Minibinder design against a DUF2283 domain-containing protein

The starting design was a 91-residue minibinder, modelled against a DUF2283 domain-containing protein from unclassified Candidatus Bathyarchaeota.

Target sequence: MEGKINFFFDEEGDVLDITFGEPRNAVAKELKNDIAIRVDPKTGEIVGIVILNFMRRFRLKKKTEKIELPVKVTITTS

Starting design: SKLSEKEIMKKVIKLVSKEVEKVLKKKGKKAKKYKFKEDELGISILTSEEFTLYLVVVRTEGYLILFFILVGEDQVPRVLGVFVVPDPDAQ

Backbone model:
């Protein structure tokens, strides 16, 4: 992952958008439990994570959740 | 040897406890040691064959702090990012 992790919180929508590096073309892939990822379809690299209902999810007591990522996604760090 | 999921989780929580101290010092809070338990944290684990991401949320000192933590093949947790917002429900 090159560049900084950027956070954008849409307060009205209660959505936290996490972007790795500069904006790139990506395909959204919904996972479980109000989490989605954005993936570069050519490289399989994760370019972002979206957390829906961000503030709401932490007002409720919840068990640790485990979510499998799609096959062929990767993550690059420096 | 290879660590179990429980052992990795303990390492992640220990890392978060240390990193919370750093975050709060930058916010002007007094130095304080933190030792969190899993049930005190909001944890989402995104797993693949090659790596695991931990999204760990801590609610403390009037803040809501999200740690974005990567565990790769070396099984060493690393903080990739931190997001801090004032807790609207702080008491």
């Amino acid at each position: 992952m090159e560049g900084k992790i950027n956070f954008f919180f849409d307060e009205e929508g209660d959505v936290l958008d996490i972007t790795f590096g500069e904006p790139r073309n990506a395909v959204a892939k919904e996972l479980k439990n109000d989490i989605a990822i954005r993936v570069d379809p050519k490289t399989g690299e994760i370019v972002g994570i979206v957390i829906l209902n961000f503030m709401r999810r932490f007002r409720l007591k919840k068990k640790t959740e485990k979510i499998e990522l799609p096959v062929k996604v990767t993550i690059t760090t420096s | 040897s290879k660590l179990s999921e429980k052992e990795i989780m303990k390492k992640v929580i220990k890392l978060v406890s240390k990193e919370v101290e750093k975050v709060l010092k930058k916010k002007g809070k007094k130095a304080k040691k933190y030792k969190f338990k899993e049930d005190e944290l909001g944890i989402s684990i995104l797993t693949s064959e090659e790596f695991t991401l931990y999204l760990v949320v801590v609610r403390t000192e009037g803040y809501l702090i999200l740690f974005f933590i990567l565990v790769g093949e070396d099984q060493v947790p690393r903080v990739l990012g931190v997001f801090v917002v004032p807790d609207p429900d702080a008491q």

The binder's first strand paired with the target strand around Glu65 and Ile67. Its other strands laid hydrophobic side chains against the target's sheet and the helix bearing Phe54, Met55 and Phe58. Nothing was measured in the lab, and every structure and outcome here came from computation. Each trial made one or more swaps in the best design so far, called the parent.

Trial 1. E38N/L80V was predicted to bind far more weakly than the starting design. The binder's loop residue Glu38 had hydrogen-bonded to target Thr64, and Leu80, on the fourth strand, had rested on target Thr77. Both side chains became shorter, but the variant could not be placed reliably, and neither swap could be blamed alone.

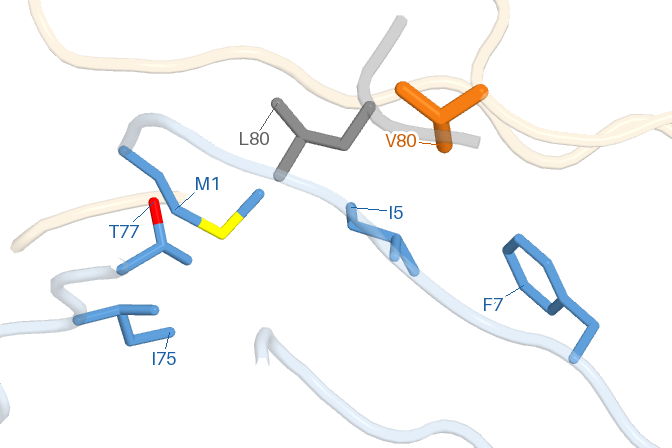
L80V near target Ile5, Phe7, Ile75 and Thr77, with the old side chain gray, the new one orange and target residues blue. Here and below, any dashes link polar atoms that lie close in one sampled model; a bond that most other predictions lack is treated as absent in the text.

Trial 2. F68N came out ahead in the prediction and became the parent. On the binder's third strand, Phe68 had touched target Ile5, Phe20 and Ile49, whereas Asn68 met Phe7. The pose shifted, adding a backbone hydrogen bond from binder Ile43 to target Lys63 and a salt bridge from binder Glu49 to target Lys72, while binder Ser44 left target Glu65. Removing the ring may have let the sheets settle together differently.

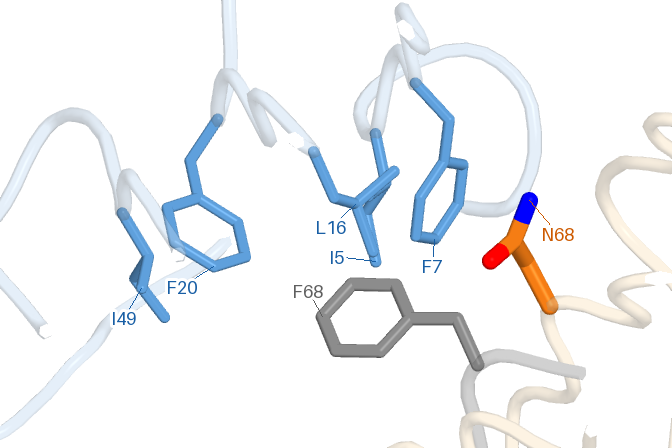
F68N with target Ile5, Phe7, Phe20 and Ile49.

Trial 3. With V85A, computed binding fell sharply. Val85, on the binder's fourth strand, had lain against target Phe9 and Glu11, but alanine only grazed Glu11. The salt bridge to target Lys72 also went. Valine's branched side chain was probably needed to cover the Phe9 ring.

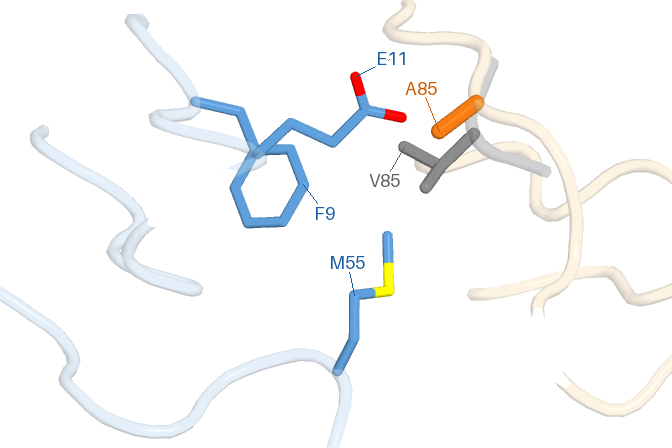
V85A with target Phe9, Glu11 and Met55.

Trial 4. G42A came out far behind in the prediction. Gly42, in the binder's first strand, had only brushed target Phe58 and Lys63. Alanine pressed on Phe58, while binder Phe51 and Leu53 lost target Phe20 and Ile18. Even a methyl group may have been too much here, nudging the rest of the sheet out of place.

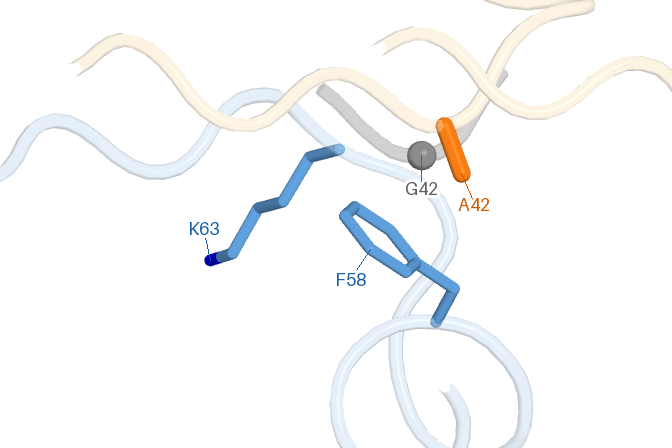
G42A with target Phe58 and Lys63.

Trial 5. S44L was predicted to bind more tightly and joined F68N in the parent. Ser44, also in the binder's first strand, had made only glancing contact with target Phe54, Phe58 and Glu65. Leucine settled against Ile51 and Glu65. Filling this largely hydrophobic space apparently outweighed losing the salt bridge to target Lys72.

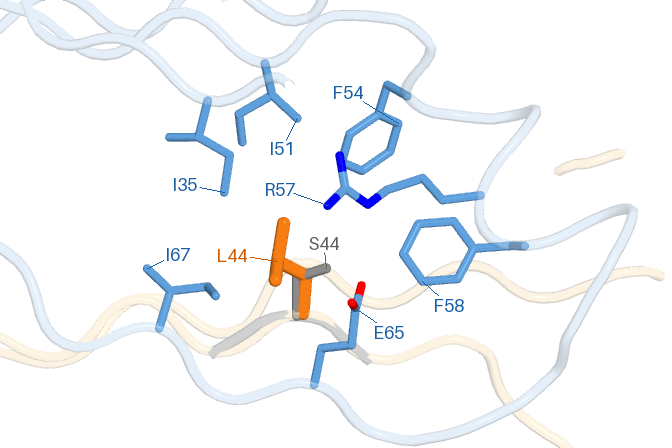
S44L with target Ile51, Phe54, Phe58 and Glu65.

Trial 6. Computed binding went down with L53F. On the binder's second strand, Leu53 had touched target Ile18, and the ring reached Ile5, Phe7 and Phe20 as well. However, binder Phe51 lost target Phe20, and binder Pro88 lost target Arg59. The larger residue may have crowded its neighbor instead of filling empty space.

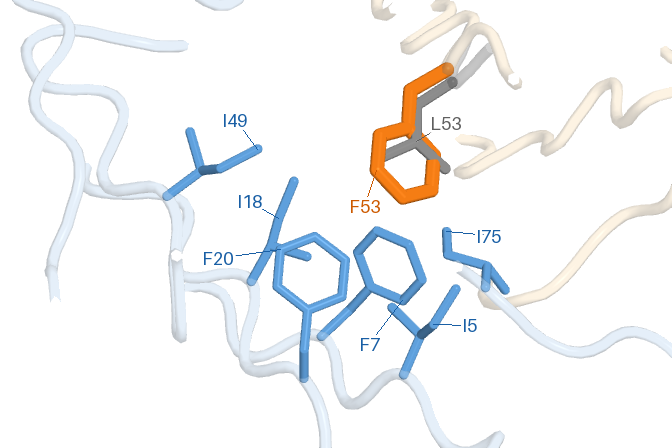
L53F with target Ile5, Phe7, Ile18 and Phe20.

Trial 7. I43L left computed binding about level, and the parent stayed. Leucine kept this first-strand position's contact with target Thr64 and backbone bond to Glu65, and added one to Lys63. Binder Glu38 and Ile45 both lost Thr64, so gains and losses may have cancelled.

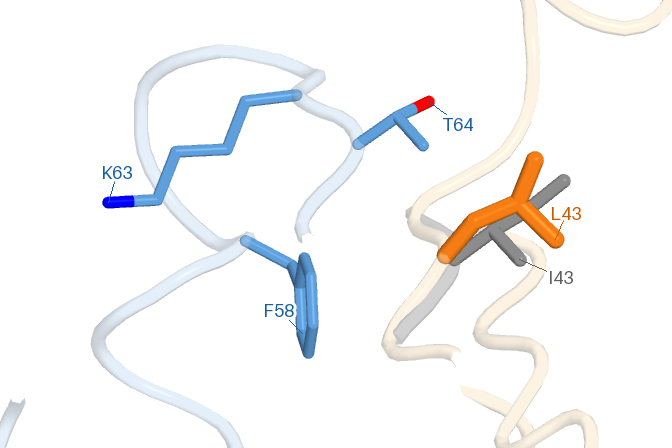
I43L with target Lys63 and Thr64.

Trial 8. E50Q made no real difference to the prediction. The binder's loop residue Glu50 had skimmed target Val73, and glutamine lay just as loosely near Lys72, Val73 and Thr74. The charge seemed unimportant at this edge of the interface.

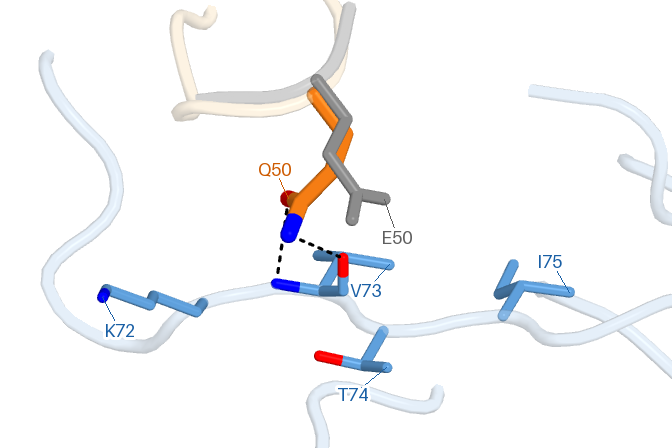
E50Q with target Lys72, Val73 and Thr74.

Trial 9. L64I was predicted to bind more weakly. Leu64, on the binder's third strand, had touched target Met55 and Arg59, while isoleucine kept only Met55. Binder Val85 also lost target Phe9, and binder Pro88 lost target Arg59. Branching closer to the backbone probably fitted less well against the target's helix.

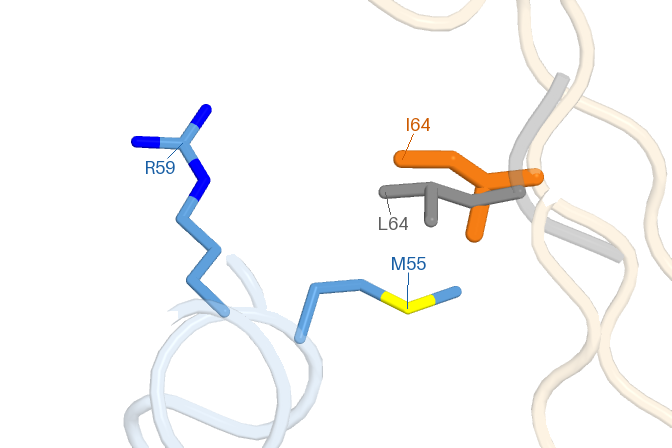
L64I with target Met55 and Arg59.

Trial 10. I43V came out even with the parent in the prediction. Valine preserved the contact with target Thr64 and the backbone bond to Glu65. Together with I43L, this suggested that strand pairing mattered more here than the exact aliphatic shape.

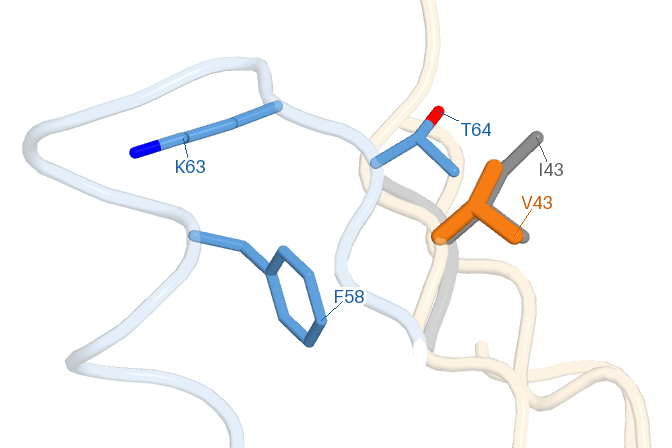
I43V with target Lys63 and Thr64.

Trial 11. With I45E, computed binding hardly moved. Glutamate kept this first-strand position's backbone bonds to target Glu65 and Ile67 and its contact with Lys66, though no salt bridge appeared. It lost Thr64, and binder Leu44 lost target Ile51. Again the backbone seemed to do most of the work.

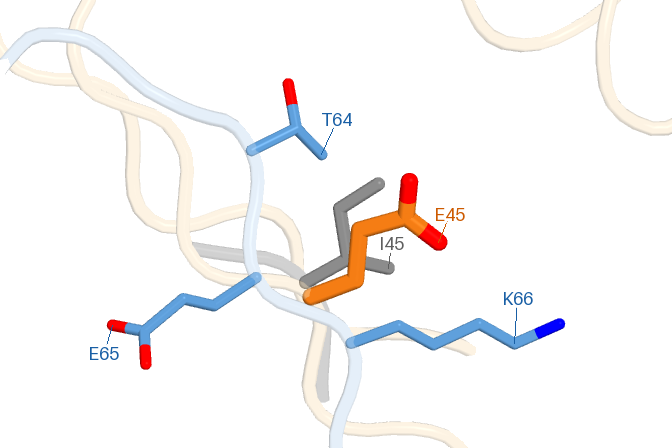
I45E with target Thr64, Glu65 and Lys66.

Trial 12. L55F was predicted to bind about as well as the parent. Leu55, on the binder's second strand, had touched target Leu16 and Phe54. The ring added Phe7, Ile18 and Ile51, but binder Leu53 lost Ile18. There was apparently room for more bulk, with no net benefit.

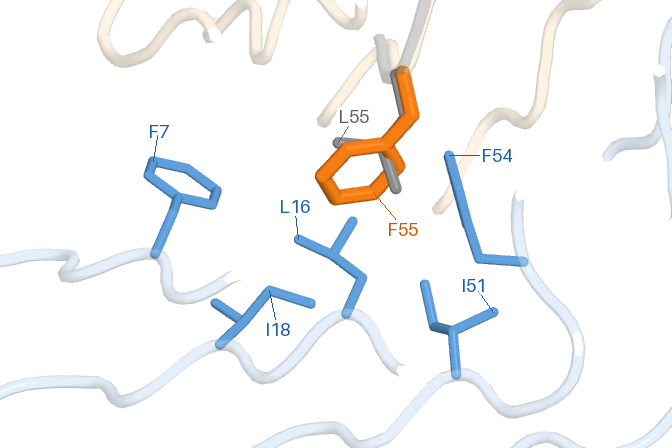
L55F with target Phe7, Leu16, Ile18, Ile51 and Phe54.

Trial 13. M9Q left the prediction essentially unchanged. Met9, in the binder's first helix, had only just reached target Thr64, and glutamine made no lasting contact. Binder Leu46 lost target Ile67 without evident cost.

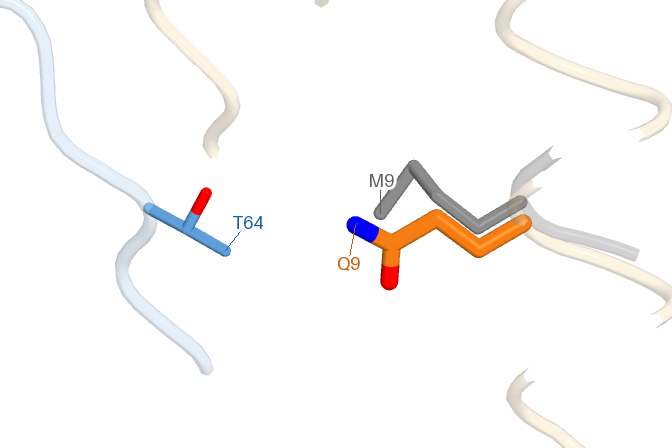
M9Q with target Thr64.

Trial 14. Computed binding held steady with D39E. The binder's loop residue Asp39 had grazed target Lys62. Glutamate kept the charge but found no stable partner, as might be expected at a peripheral position.

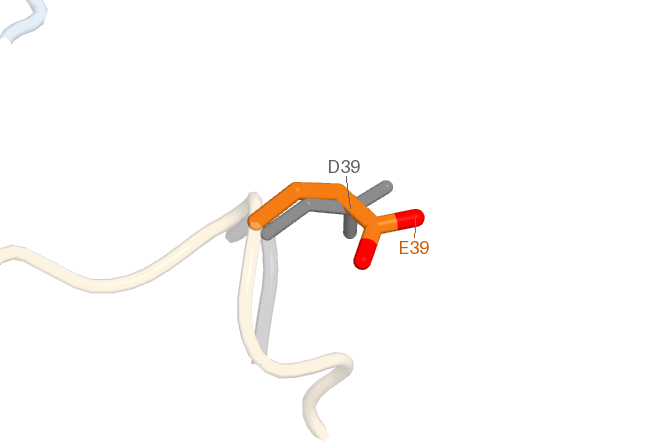
D39E, with no target residue close enough to be drawn.

Trial 15. E5F/N68K came out far behind in the prediction. Glu5, in the binder's first helix, had formed a salt bridge with target Lys66, and Asn68 had sat against target Phe7. The model found no dependable arrangement for the variant. Losing the bridge or putting a charge against a hydrophobic face could each have hurt, and the trial did not separate them.

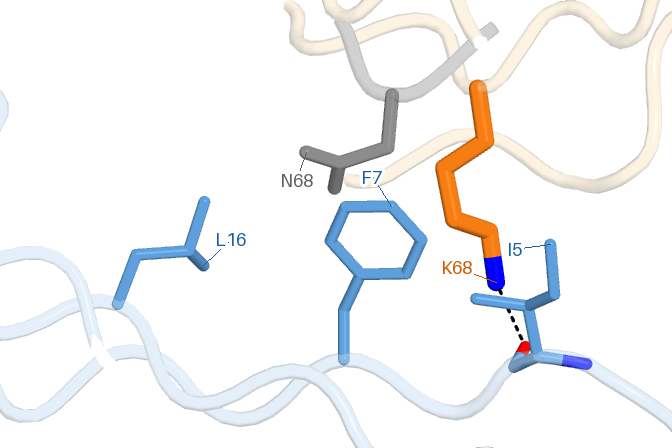
N68K with target Ile5, Phe7 and Leu16.

Trial 16. S48A was predicted to bind much more weakly. Ser48, in the loop after the binder's first strand, had only lightly touched target Leu69 and Val73, yet the variant had no reliable placement. Those contacts did not explain the loss, though the hydroxyl may have helped shape the loop.

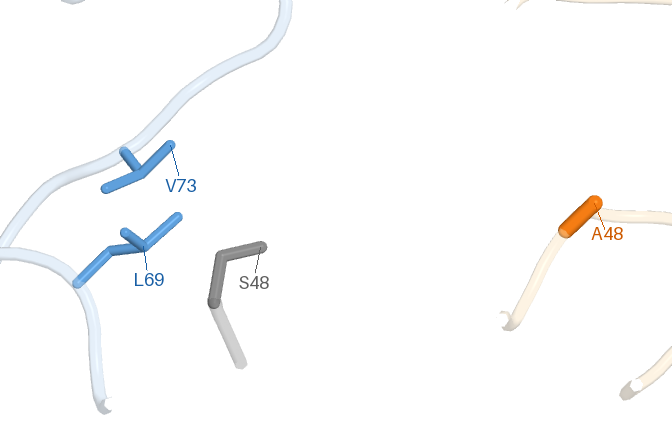
S48A laid onto the parent's pose, with target Leu69 and Val73.

Trial 17. L66M lowered computed binding. Leu66, on the binder's third strand, had rested on target Leu16 and Phe54. Methionine kept both and also reached Phe9 and Met55, so the contacts did not account for the drop. Its greater flexibility was one possible cost.

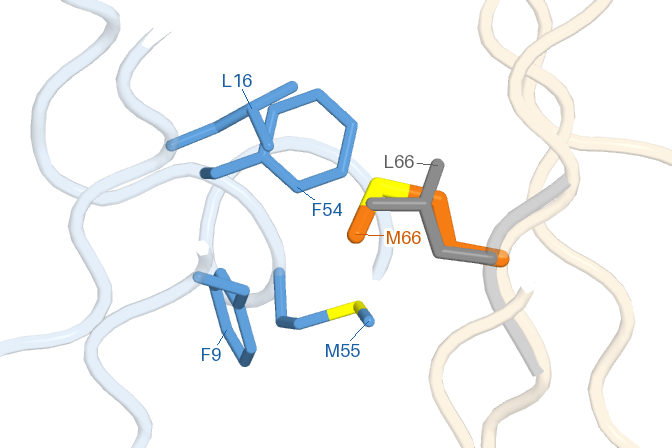
L66M with target Phe9, Leu16, Phe54 and Met55.

Trial 18. L55D/L66F came out behind in the prediction. Both binder leucines had touched target Leu16 and Phe54. Asp55 kept only Phe54, while Phe66 met Phe9, Phe54 and Met55, so neither reached Leu16. A charge in hydrophobic surroundings, the bulkier ring, or both may have been responsible.

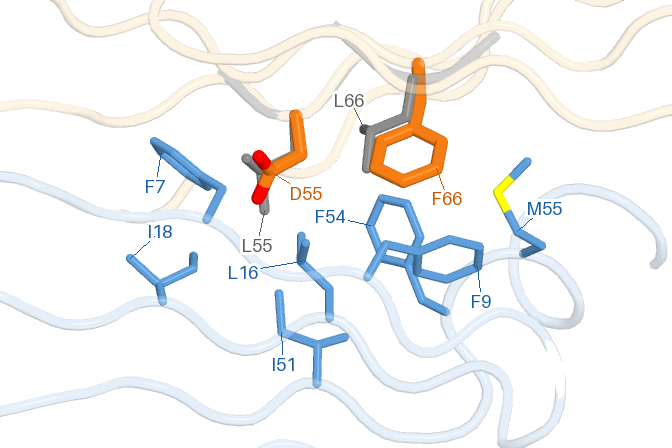
L55D/L66F with target Phe9, Leu16, Phe54 and Met55.

Trial 19. Computed binding went up with E49D/L55N, and both swaps were kept. The binder's loop position 49 had no lasting target contact before or after, and Asn55 touched target Leu16 and Phe54 as leucine had. Binder Leu41 gained a backbone bond to target Lys63, binder Leu44 reached target Phe54, and binder Leu66 reached target Phe9. A small uncharged residue at 55 may have allowed closer seating, but neither swap was tested alone.

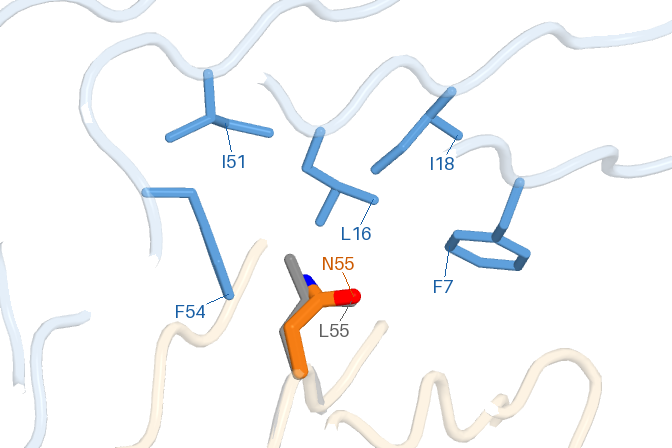
L55N with target Leu16, Ile51 and Phe54.

The best design overall carried S44L/E49D/L55N/F68N. It was predicted to bind far more tightly than the starting design, with a confidently modelled interface.

Final design: SKLSEKEIMKKVIKLVSKEVEKVLKKKGKKAKKYKFKEDELGILILTSDEFTLYNVVVRTEGYLILFNILVGEDQVPRVLGVFVVPDPDAQ

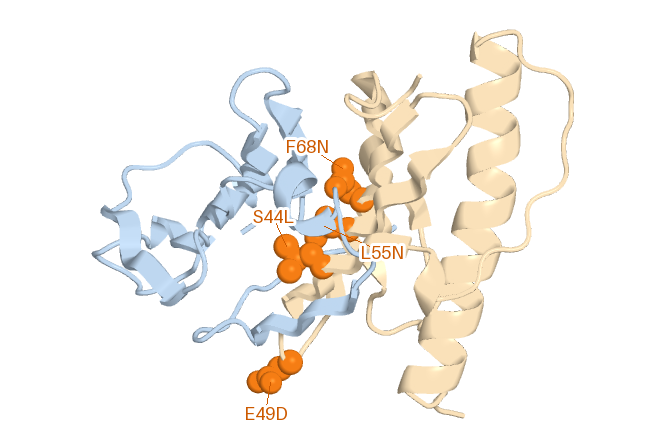
The final complex, with the target pale blue, the binder pale orange and side chains that differ from the start as orange spheres.

Against this target, the predictions favored a binder strand, residues 41 to 47, bonded through its backbone to the target from Lys63 to Leu69. Along it, position 43 accepted any of the aliphatic residues tried and 45 accepted glutamate. Position 42 did best as glycine beside target Phe58, and 44 as leucine reaching target Ile51 and Phe54. Serine was preferred at 48 in the following loop.

Over the target's hydrophobic face, the predictions favored fit over size: binder leucines at 53, 64 and 66, and Val85 covering target Phe9. Uncharged asparagine suited binder position 68 beside target Phe7 and, in combination with Asp49, position 55 beside target Leu16 and Phe54. The changes to avoid were extra bulk at 42 or 53, trimming 48 or 85 to alanine, and replacing the leucines at 64 or 66. Charges at 55 or 68 and changes to binder Glu5, Glu38 or Leu80 also looked unfavorable, though these were tried only in paired swaps.